Biochemist: Our target is ThiS, a sulfur carrier protein from Vampirovibrio, and the site sets a mixed chemical problem. A nonpolar strand surface lies beside loops that carry acidic side chains and exposed backbone. A binder has to cover the first without leaving the second unsatisfied. The starting binder is an antibody Fv, and I number each chain sequentially from its first residue.

Target sequence: MMQLLVNGEPHQVPEATSVQDLLNQLGYEPKAIAVAVDGDFVPKHQYATLALRPAQSVEVLSPMQGG

Starting heavy and light chains: VH: QVQLVQSGAEVKKPGSSVKVSCKASGGDIYLAIASWVRQAPGQGLEWMGWILSVIGMLNYAQKFQGRVIITADESSNTAYMELNSLKSEDTAVYYCAKGRILGVRPESNLITQVIDIWGQGTMVTVSS VL: DIVLTQTPLSLPVSLGDQASISCRSSQSLVSSNGKNSLHWYLQKPGQSPKLLIYKVSNRYSGVPDRFSGSGSGTDFTLKISRVEAEDLGVYFCSQDSESQTPTFGAGTKLELK

Computed backbone of the complex, before any changes:
Amino acid sequence: MMQLLVNGEPHQVPEATSVQDLLNQLGYEPKAIAVAVDGDFVPKHQYATLALRPAQSVEVLSPMQGG
Amino acid sequence: QVQLVQSGAEVKKPGSSVKVSCKASGGDIYLAIASWVRQAPGQGLEWMGWILSVIGMLNYAQKFQGRVIITADESSNTAYMELNSLKSEDTAVYYCAKGRILGVRPESNLITQVIDIWGQGTMVTVSS
Amino acid sequence: DIVLTQTPLSLPVSLGDQASISCRSSQSLVSSNGKNSLHWYLQKPGQSPKLLIYKVSNRYSGVPDRFSGSGSGTDFTLKISRVEAEDLGVYFCSQDSESQTPTFGAGTKLELK
Repeated sequence: MMQLLVNGEPHQVPEATSVQDLLNQLGYEPKAIAVAVDGDFVPKHQYATLALRPAQSVEVLSPMQGG
Repeated sequence: QVQLVQSGAEVKKPGSSVKVSCKASGGDIYLAIASWVRQAPGQGLEWMGWILSVIGMLNYAQKFQGRVIITADESSNTAYMELNSLKSEDTAVYYCAKGRILGVRPESNLITQVIDIWGQGTMVTVSS
Repeated sequence: DIVLTQTPLSLPVSLGDQASISCRSSQSLVSSNGKNSLHWYLQKPGQSPKLLIYKVSNRYSGVPDRFSGSGSGTDFTLKISRVEAEDLGVYFCSQDSESQTPTFGAGTKLELK
């Protein structure tokens, strides 16, 4: 298990959890969101393959006003 | 490493418009906050606005509201800033810059960021 | 808009001196997460600004440890423990609070005596 920050709050996840795995664990719908890891947005095609590391900061953003 | 390369210097007459381009390499401008900041000769830095294309967000400084248009083109990996109705006091170096997200409030989409990568700047001179 | 006031505007030094630059904010910069969104940039002559310090005290990648930032609320300080020739230029503080337009201080020119 490792700890991440998700929108500023601690979360525990298995080692080598991908961005997609994290979104599934948190119950997010992938079409409605954008994800930044340590300040940089991740292309959606990388969600399944980008493994998160301990103590990384993940920001999940819902497009409320965008097209 | 992300790099930002801007279009060349321009000389403009009062009342005209300028459009400055900012081509990114080593990263996707569509996935970044692209900011525009200007610096008049011998003066400090003045934020003009930013765009975050991946979620369709724009933010303009009130001073430039109605005169500035910030856009980005994903296919060419290029951001643009257009400033209309130019005046002599618009003479400045115009920088494009990439922001790094520091935090997001998900309910309101309030974003804090810091500019970490700057373009080389584009001198725009407005004179009659 | 949040006004950032830098002092001094000009700071003459000899190489090897310690330097200290102040930034005062017209409003508290404490955000909802308890962190101040105050940053420091260096602009060397003829160059674009470069990020040095973000969120008060965090050194950006590649920034030497002779640079340090401190402060909270409205009063912030950038210190250089031993000035080197490559440190000369204009230092700007900036803020990016969640509900306000980003703003910059007027700059502090670090120059040789």

Structural biologist: One caution first: every structure and outcome here is computed from modelled interfaces, and none is measured. In the starting model, the heavy-chain L31, L52 and I55 cover nonpolar parts of the target around A34, F41, P43 and L61. Heavy-chain K98 and R100 form salt bridges with the target's D40, and the rest of CDR-H3 runs along the target's G39, E59 and L61.

Biochemist: Let's begin in CDR-L1, with light-chain N36T. What does this swap do?

Structural biologist: It scores level with the starting design, so N36 stays. Neither the asparagine nor the threonine has a steady contact with the target. Heavy-chain V54 does pick up the target's A34, but that brings no predicted gain. One small polar residue replaces another away from the interface, which probably explains the flat result.

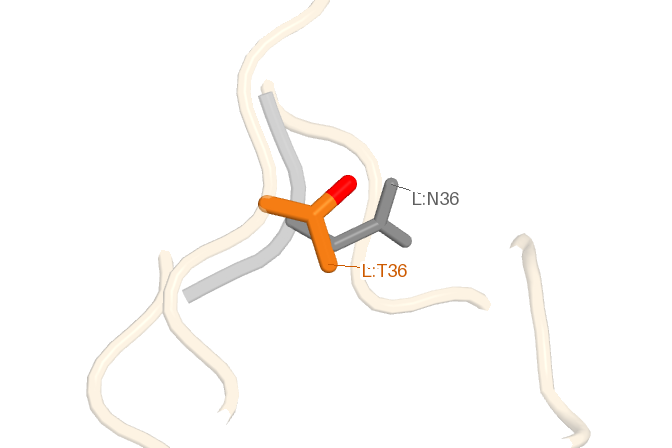
Light-chain N36T, with the old side chain in gray and the new one in orange; no target residue (blue) is close enough to be drawn. Throughout, dashed lines are the polar contacts of just the one model drawn; a bond that most other predictions lack is treated as absent in the text.

Biochemist: Now to CDR-H3, and heavy-chain N109A. Does the polar side chain matter?

Structural biologist: The score is about the same as the running best, and N109 is kept. Asparagine's side chain hydrogen-bonds to the backbone of the target's S62. Alanine cannot, and only grazes the target's S62 and Q65. In this model, then, losing that one bond carries little predicted cost.

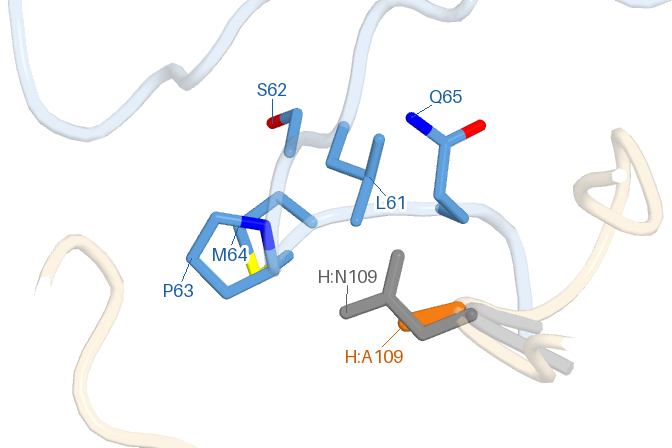
Heavy-chain N109A beside the target's L61, S62, P63, M64 and Q65.

Biochemist: Heavy-chain G103L puts a side chain on a CDR-H3 glycine. How does it fare?

Structural biologist: It scores above the running best and is carried forward. Glycine has only a slight contact with the target's E59, whereas L103 rests against the target's N7. The neighboring V104 also gains a backbone hydrogen bond to N7. The likely benefit is added nonpolar bulk where there was no side chain at all.

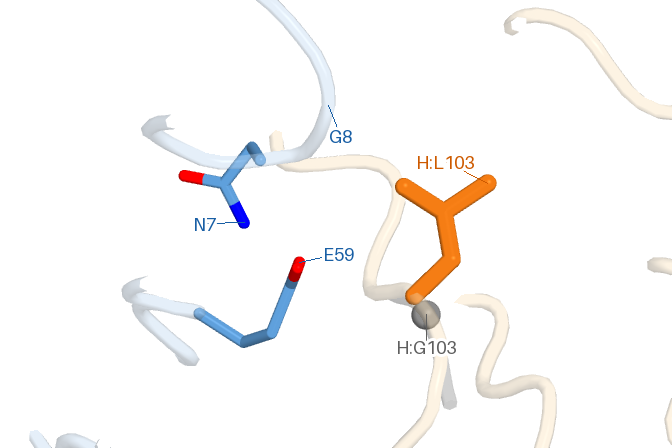
Heavy-chain G103L beside the target's N7, G8 and E59.

Biochemist: In CDR-H2, consider heavy-chain L52F, an aromatic ring for an aliphatic side chain.

Structural biologist: That scores below the running best, so L52 remains. It loses despite a longer contact list: L52 touches the target's F41, while F52 reaches A34, F41 and L61. Heavy-chain N109 also gains L61, but I55 gives up the target's P63. Perhaps the larger ring crowds this spot, though the contacts alone don't prove it.

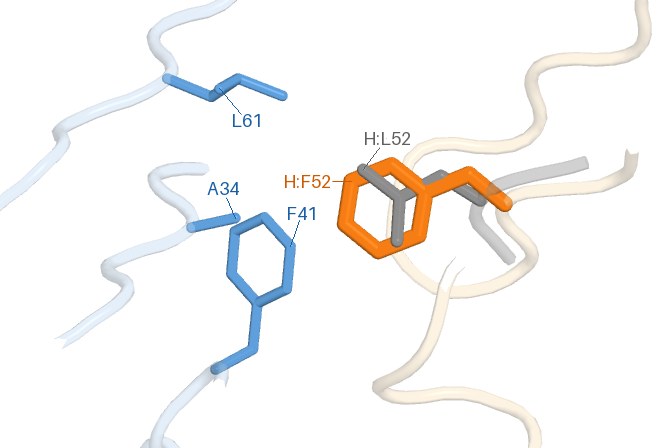
Heavy-chain L52F beside the target's A34, F41 and L61.

Biochemist: And heavy-chain L31W, in CDR-H1?

Structural biologist: Another score below the running best; L31 stays. Leucine sits against both F41 and P43 of the target, and tryptophan keeps only P43. The bulky ring system seems unable to cover both residues as the smaller leucine does.

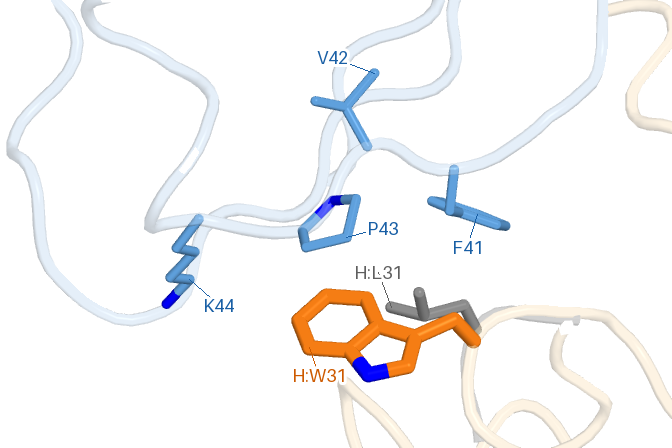
Heavy-chain L31W beside the target's F41, V42, P43 and K44.

Biochemist: Back in CDR-H3, heavy-chain L102Y adds a ring and a hydroxyl next to the new L103. What follows?

Structural biologist: The score drops below the running best, and L102 is retained. L102 itself has only a marginal contact with the target's E59, and Y102 has no steady one. The larger changes are next door. R100 loses its hydrogen bond to the backbone of the target's D38 and its salt bridge with D40, and I101 loses A36. New contacts from V54 to A34 and from L103 to E59 don't make up for that. The larger, more polar side chain may disturb its neighbors.

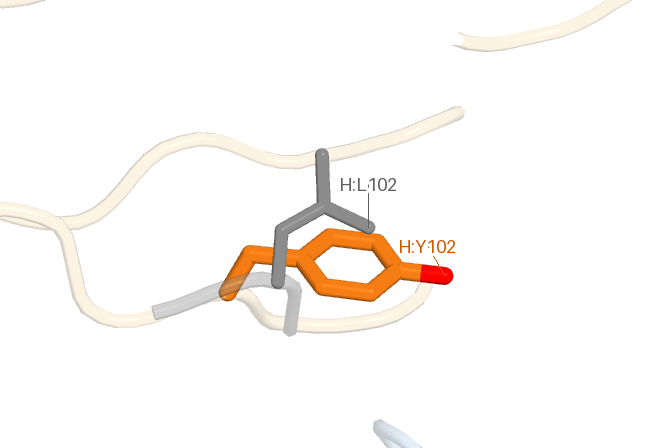
Heavy-chain L102Y; no target residue is close enough to be drawn.

Biochemist: Return to CDR-H2 for heavy-chain L52W, a still larger aromatic.

Structural biologist: It scores far below the running best, so L52 stays again. Leucine's contact with the target's F41 is replaced by a tryptophan that the model cannot place reliably, so I wouldn't read any contacts from it. With F52 also scoring lower, excess size at this position is a reasonable suspicion.

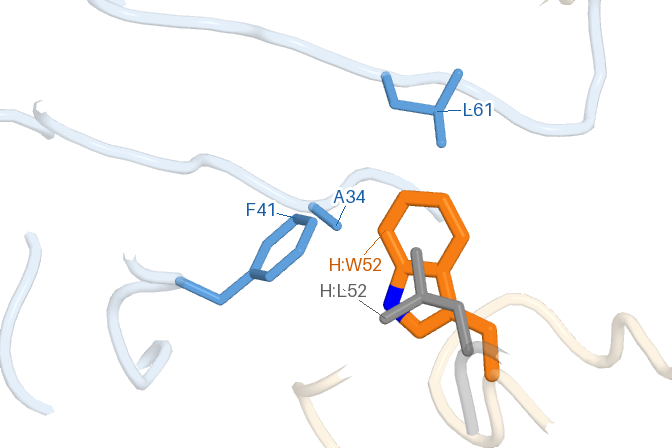
Heavy-chain L52W beside the target's A34, F41 and L61.

Biochemist: Heavy-chain I101V is subtler: one carbon fewer in the middle of CDR-H3. Does that register?

Structural biologist: Yes, it scores above the running best, and V101 is carried forward. Its own contacts are unchanged: both side chains touch the target's A36, G39, F41 and E59, and the backbone-to-backbone hydrogen bond with G39 persists. The additions are in CDR-H2, where I55 reaches the target's A32 and I33 and M57 reaches L61. A slightly smaller side chain may let the surroundings settle better, but that is tentative.

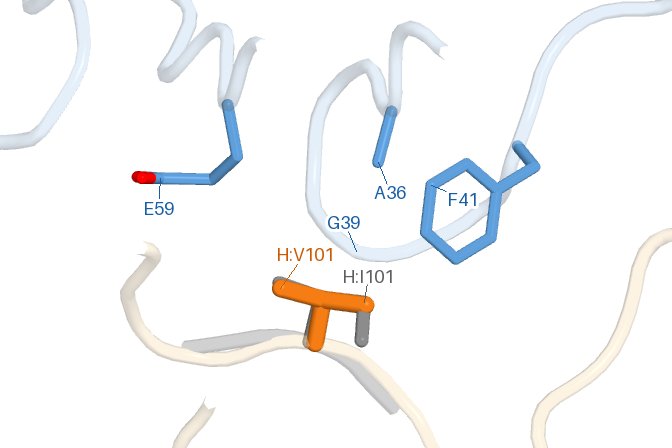
Heavy-chain I101V beside the target's A36, G39, F41 and E59.

Biochemist: This round joins two swaps, heavy-chain I55F + S108T, one in CDR-H2 and one in CDR-H3.

Structural biologist: The pair scores above the running best, and both are carried forward. I55 touches the target's A32, I33, L61 and P63; F55 instead meets A34, L61 and S62. At 108, serine has no steady contact and threonine only brushes the target's M64. M57 loses L61. An aromatic ring suits a nonpolar surface, so F55 may be helping, but the two swaps are never separated and neither can claim the gain.

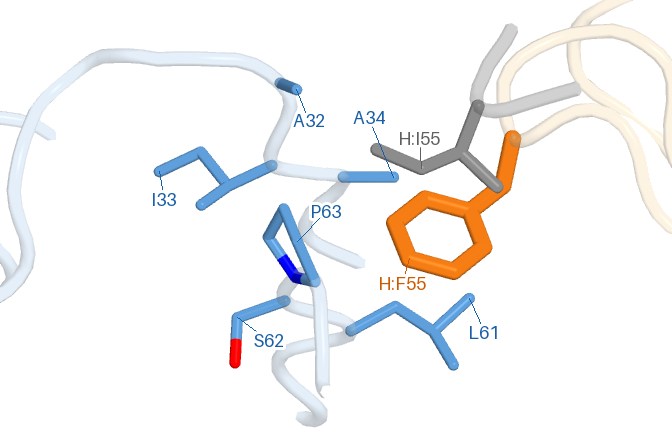
Heavy-chain I55F, from the paired round, beside the target's A32, I33, A34, L61, S62 and P63.

Biochemist: Now the charged end of CDR-H3: heavy-chain R100K keeps the positive charge but changes the group that carries it.

Structural biologist: It comes out level with the running best, so R100 stays. Arginine touches the target's G39, forms a salt bridge with D40 and hydrogen-bonds to the backbone of D38. Lysine keeps the first two and loses the third. The retained charge opposite D40 probably accounts for the small effect.

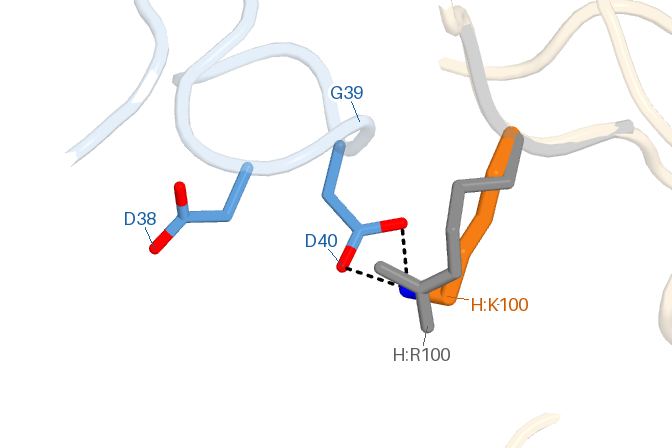
Heavy-chain R100K beside the target's D38, G39 and D40.

Biochemist: Position 109 again, this time as heavy-chain N109T. Is threonine an acceptable polar substitute?

Structural biologist: No: it scores far below the running best, and N109 is kept. Asparagine now touches the target's L61 as well as hydrogen-bonding to the backbone of S62. Threonine loses both and lies against Q65 instead. Those losses may contribute, but alanine also lost the S62 bond, in an earlier background, at little cost. The missing bond alone therefore doesn't explain the size of this drop.

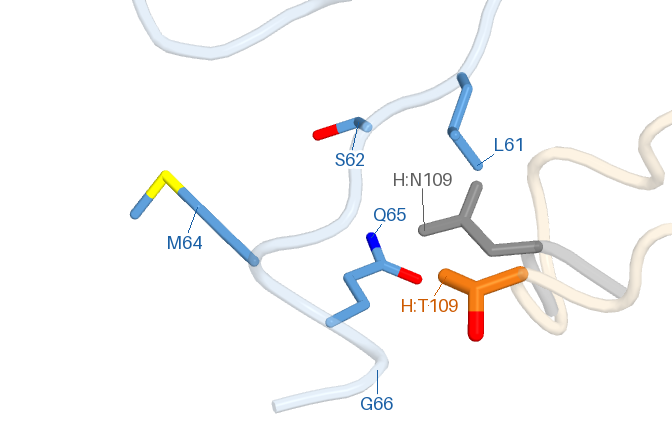
Heavy-chain N109T beside the target's L61, S62, M64, Q65 and G66.

Biochemist: Heavy-chain E107R reverses a charge in CDR-H3. What is the effect?

Structural biologist: Hardly any; it scores about the same as the running best, and E107 stays. Glutamate and arginine alike make only a faint contact with the target's M64. That residue is uncharged, so there is no obvious partner for either sign of charge.

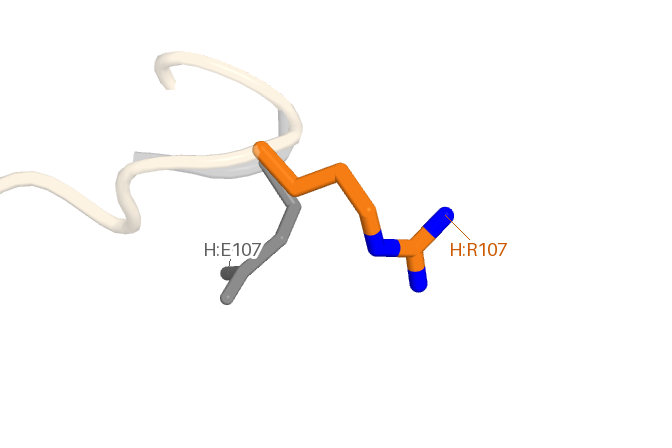
Heavy-chain E107R; no target residue is close enough to be drawn.

Biochemist: Next door is heavy-chain P106F, a large aromatic for a compact proline.

Structural biologist: This one scores far below the running best, so P106 remains. Proline sits against the target's N7, while F106 turns to Y28. N109 gains a contact with S62, but F55 loses its own contact there. The ring's extra size may be what displaces the side chain from N7.

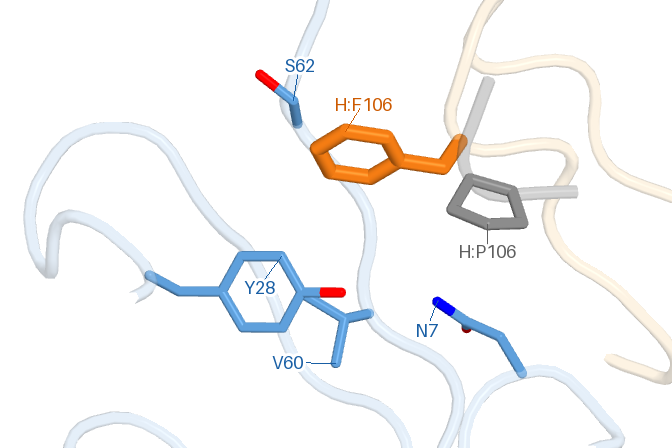
Heavy-chain P106F beside the target's N7, Y28, V60 and S62.

Biochemist: Heavy-chain V101I restores the original isoleucine, now with F55 and T108 in place. Does the preference hold?

Structural biologist: It does. Isoleucine scores below the running best, and V101 stays. The listed contacts are identical, with the target's A36, G39, F41 and E59 all touched and the G39 backbone bond intact, so they don't explain the difference. The slightly smaller side chain is favored in both backgrounds.

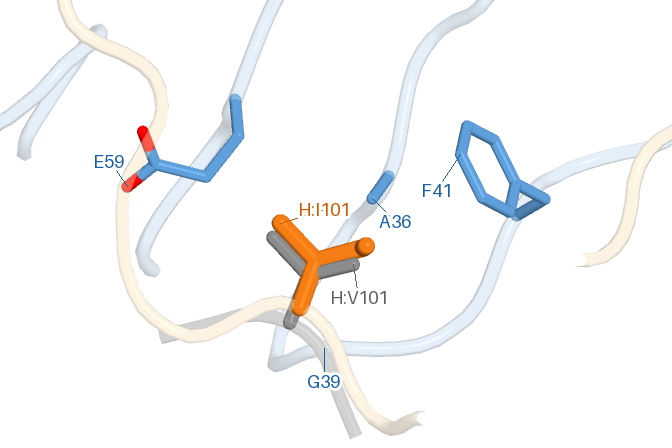
Heavy-chain V101I beside the target's A36, G39, F41 and E59.

Biochemist: Heavy-chain L102Y also gets a second look in this newer background.

Structural biologist: It scores far below the running best, and L102 is kept. Both residues have just a slight contact with the target's E59, but with tyrosine the whole binding pose shifts. R100 again loses the D38 hydrogen bond and the D40 salt bridge, and F55 leaves S62. In return, L31 gains a backbone-to-backbone bond with F41, F55 touches F41, and L103 gains a backbone bond to E59. The lost charge pairing is a plausible part of the penalty.

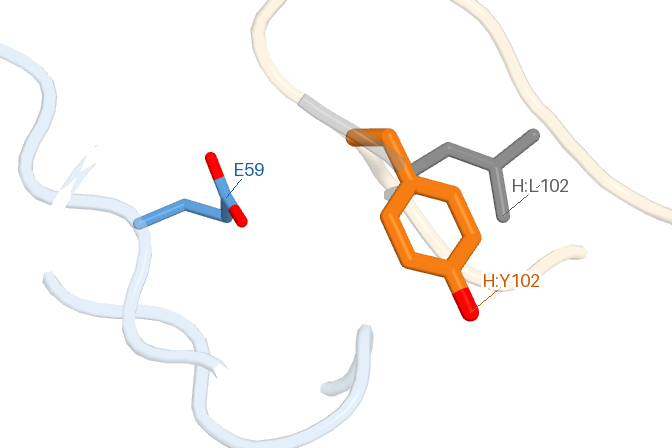
Heavy-chain L102Y in the newer background, beside the target's E59.

Biochemist: What about heavy-chain P106T, a small polar alternative to that proline?

Structural biologist: The score is far below the running best, so P106 stays. Yet threonine still touches the target's N7, and F55 merely exchanges S62 for A32. Those contacts don't account for so large a drop.

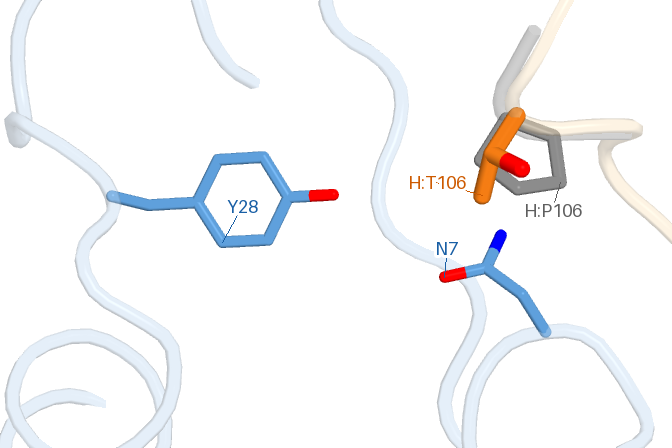
Heavy-chain P106T beside the target's N7 and Y28.

Biochemist: Then heavy-chain R100K + E107R, two swaps already seen singly.

Structural biologist: Together they score level with the running best, and neither is adopted. K100 keeps the target's G39 and the D40 salt bridge without the D38 bond, and R107 still just skims M64. That matches each swap alone: positive charge is preserved at 100, and 107 has little to interact with.

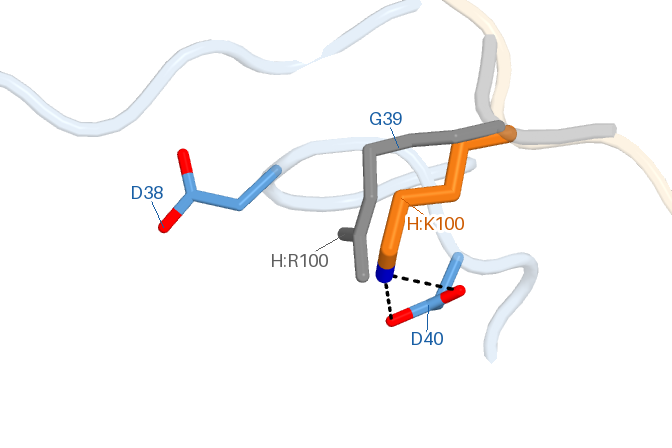
Heavy-chain R100K, from the paired round, beside the target's D38, G39 and D40.

Biochemist: Where does that leave the overall best?

Structural biologist: It is the starting design plus heavy-chain G103L, I101V, I55F and S108T, and it scores far above the start.

Final heavy and light chains: VH: QVQLVQSGAEVKKPGSSVKVSCKASGGDIYLAIASWVRQAPGQGLEWMGWILSVFGMLNYAQKFQGRVIITADESSNTAYMELNSLKSEDTAVYYCAKGRVLLVRPETNLITQVIDIWGQGTMVTVSS VL: DIVLTQTPLSLPVSLGDQASISCRSSQSLVSSNGKNSLHWYLQKPGQSPKLLIYKVSNRYSGVPDRFSGSGSGTDFTLKISRVEAEDLGVYFCSQDSESQTPTFGAGTKLELK

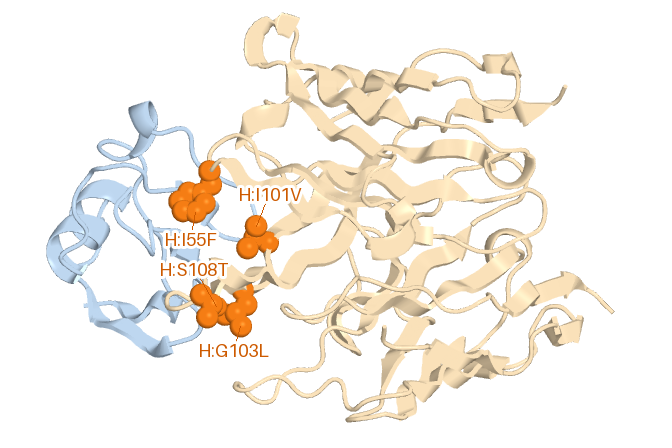
The whole final complex, with the target in pale blue, the binder in pale orange and the side chains that differ from the start as orange spheres.

Biochemist: So what does this target want from a binder?

Structural biologist: The predictions favor a heavy-chain interface built around CDR-H3. Keep leucine at 31 and 52 against the target's F41; the larger aromatics tried there score lower. Phenylalanine at 55 suits the surface around A34 and L61, though its benefit is tied to T108. Opposite D40, keep positive charge at 100, where arginine and lysine score alike; K98 makes the same pairing but is untested.

In the middle of CDR-H3, favor valine at 101 over isoleucine, and leucine at 102 over tyrosine, which twice costs R100 its polar contacts. Leucine at 103 is better than glycine. Keep P106, since both a bulky aromatic and a small polar residue score far lower. Asparagine at 109 is the safe choice: alanine was tolerated in the starting design, but threonine was heavily penalized later. V104 and I111 also touch L61, but remain untested.

Above all, avoid judging a swap by its number of contacts. F52 gains contacts and scores lower, while V101 keeps the same ones and scores higher.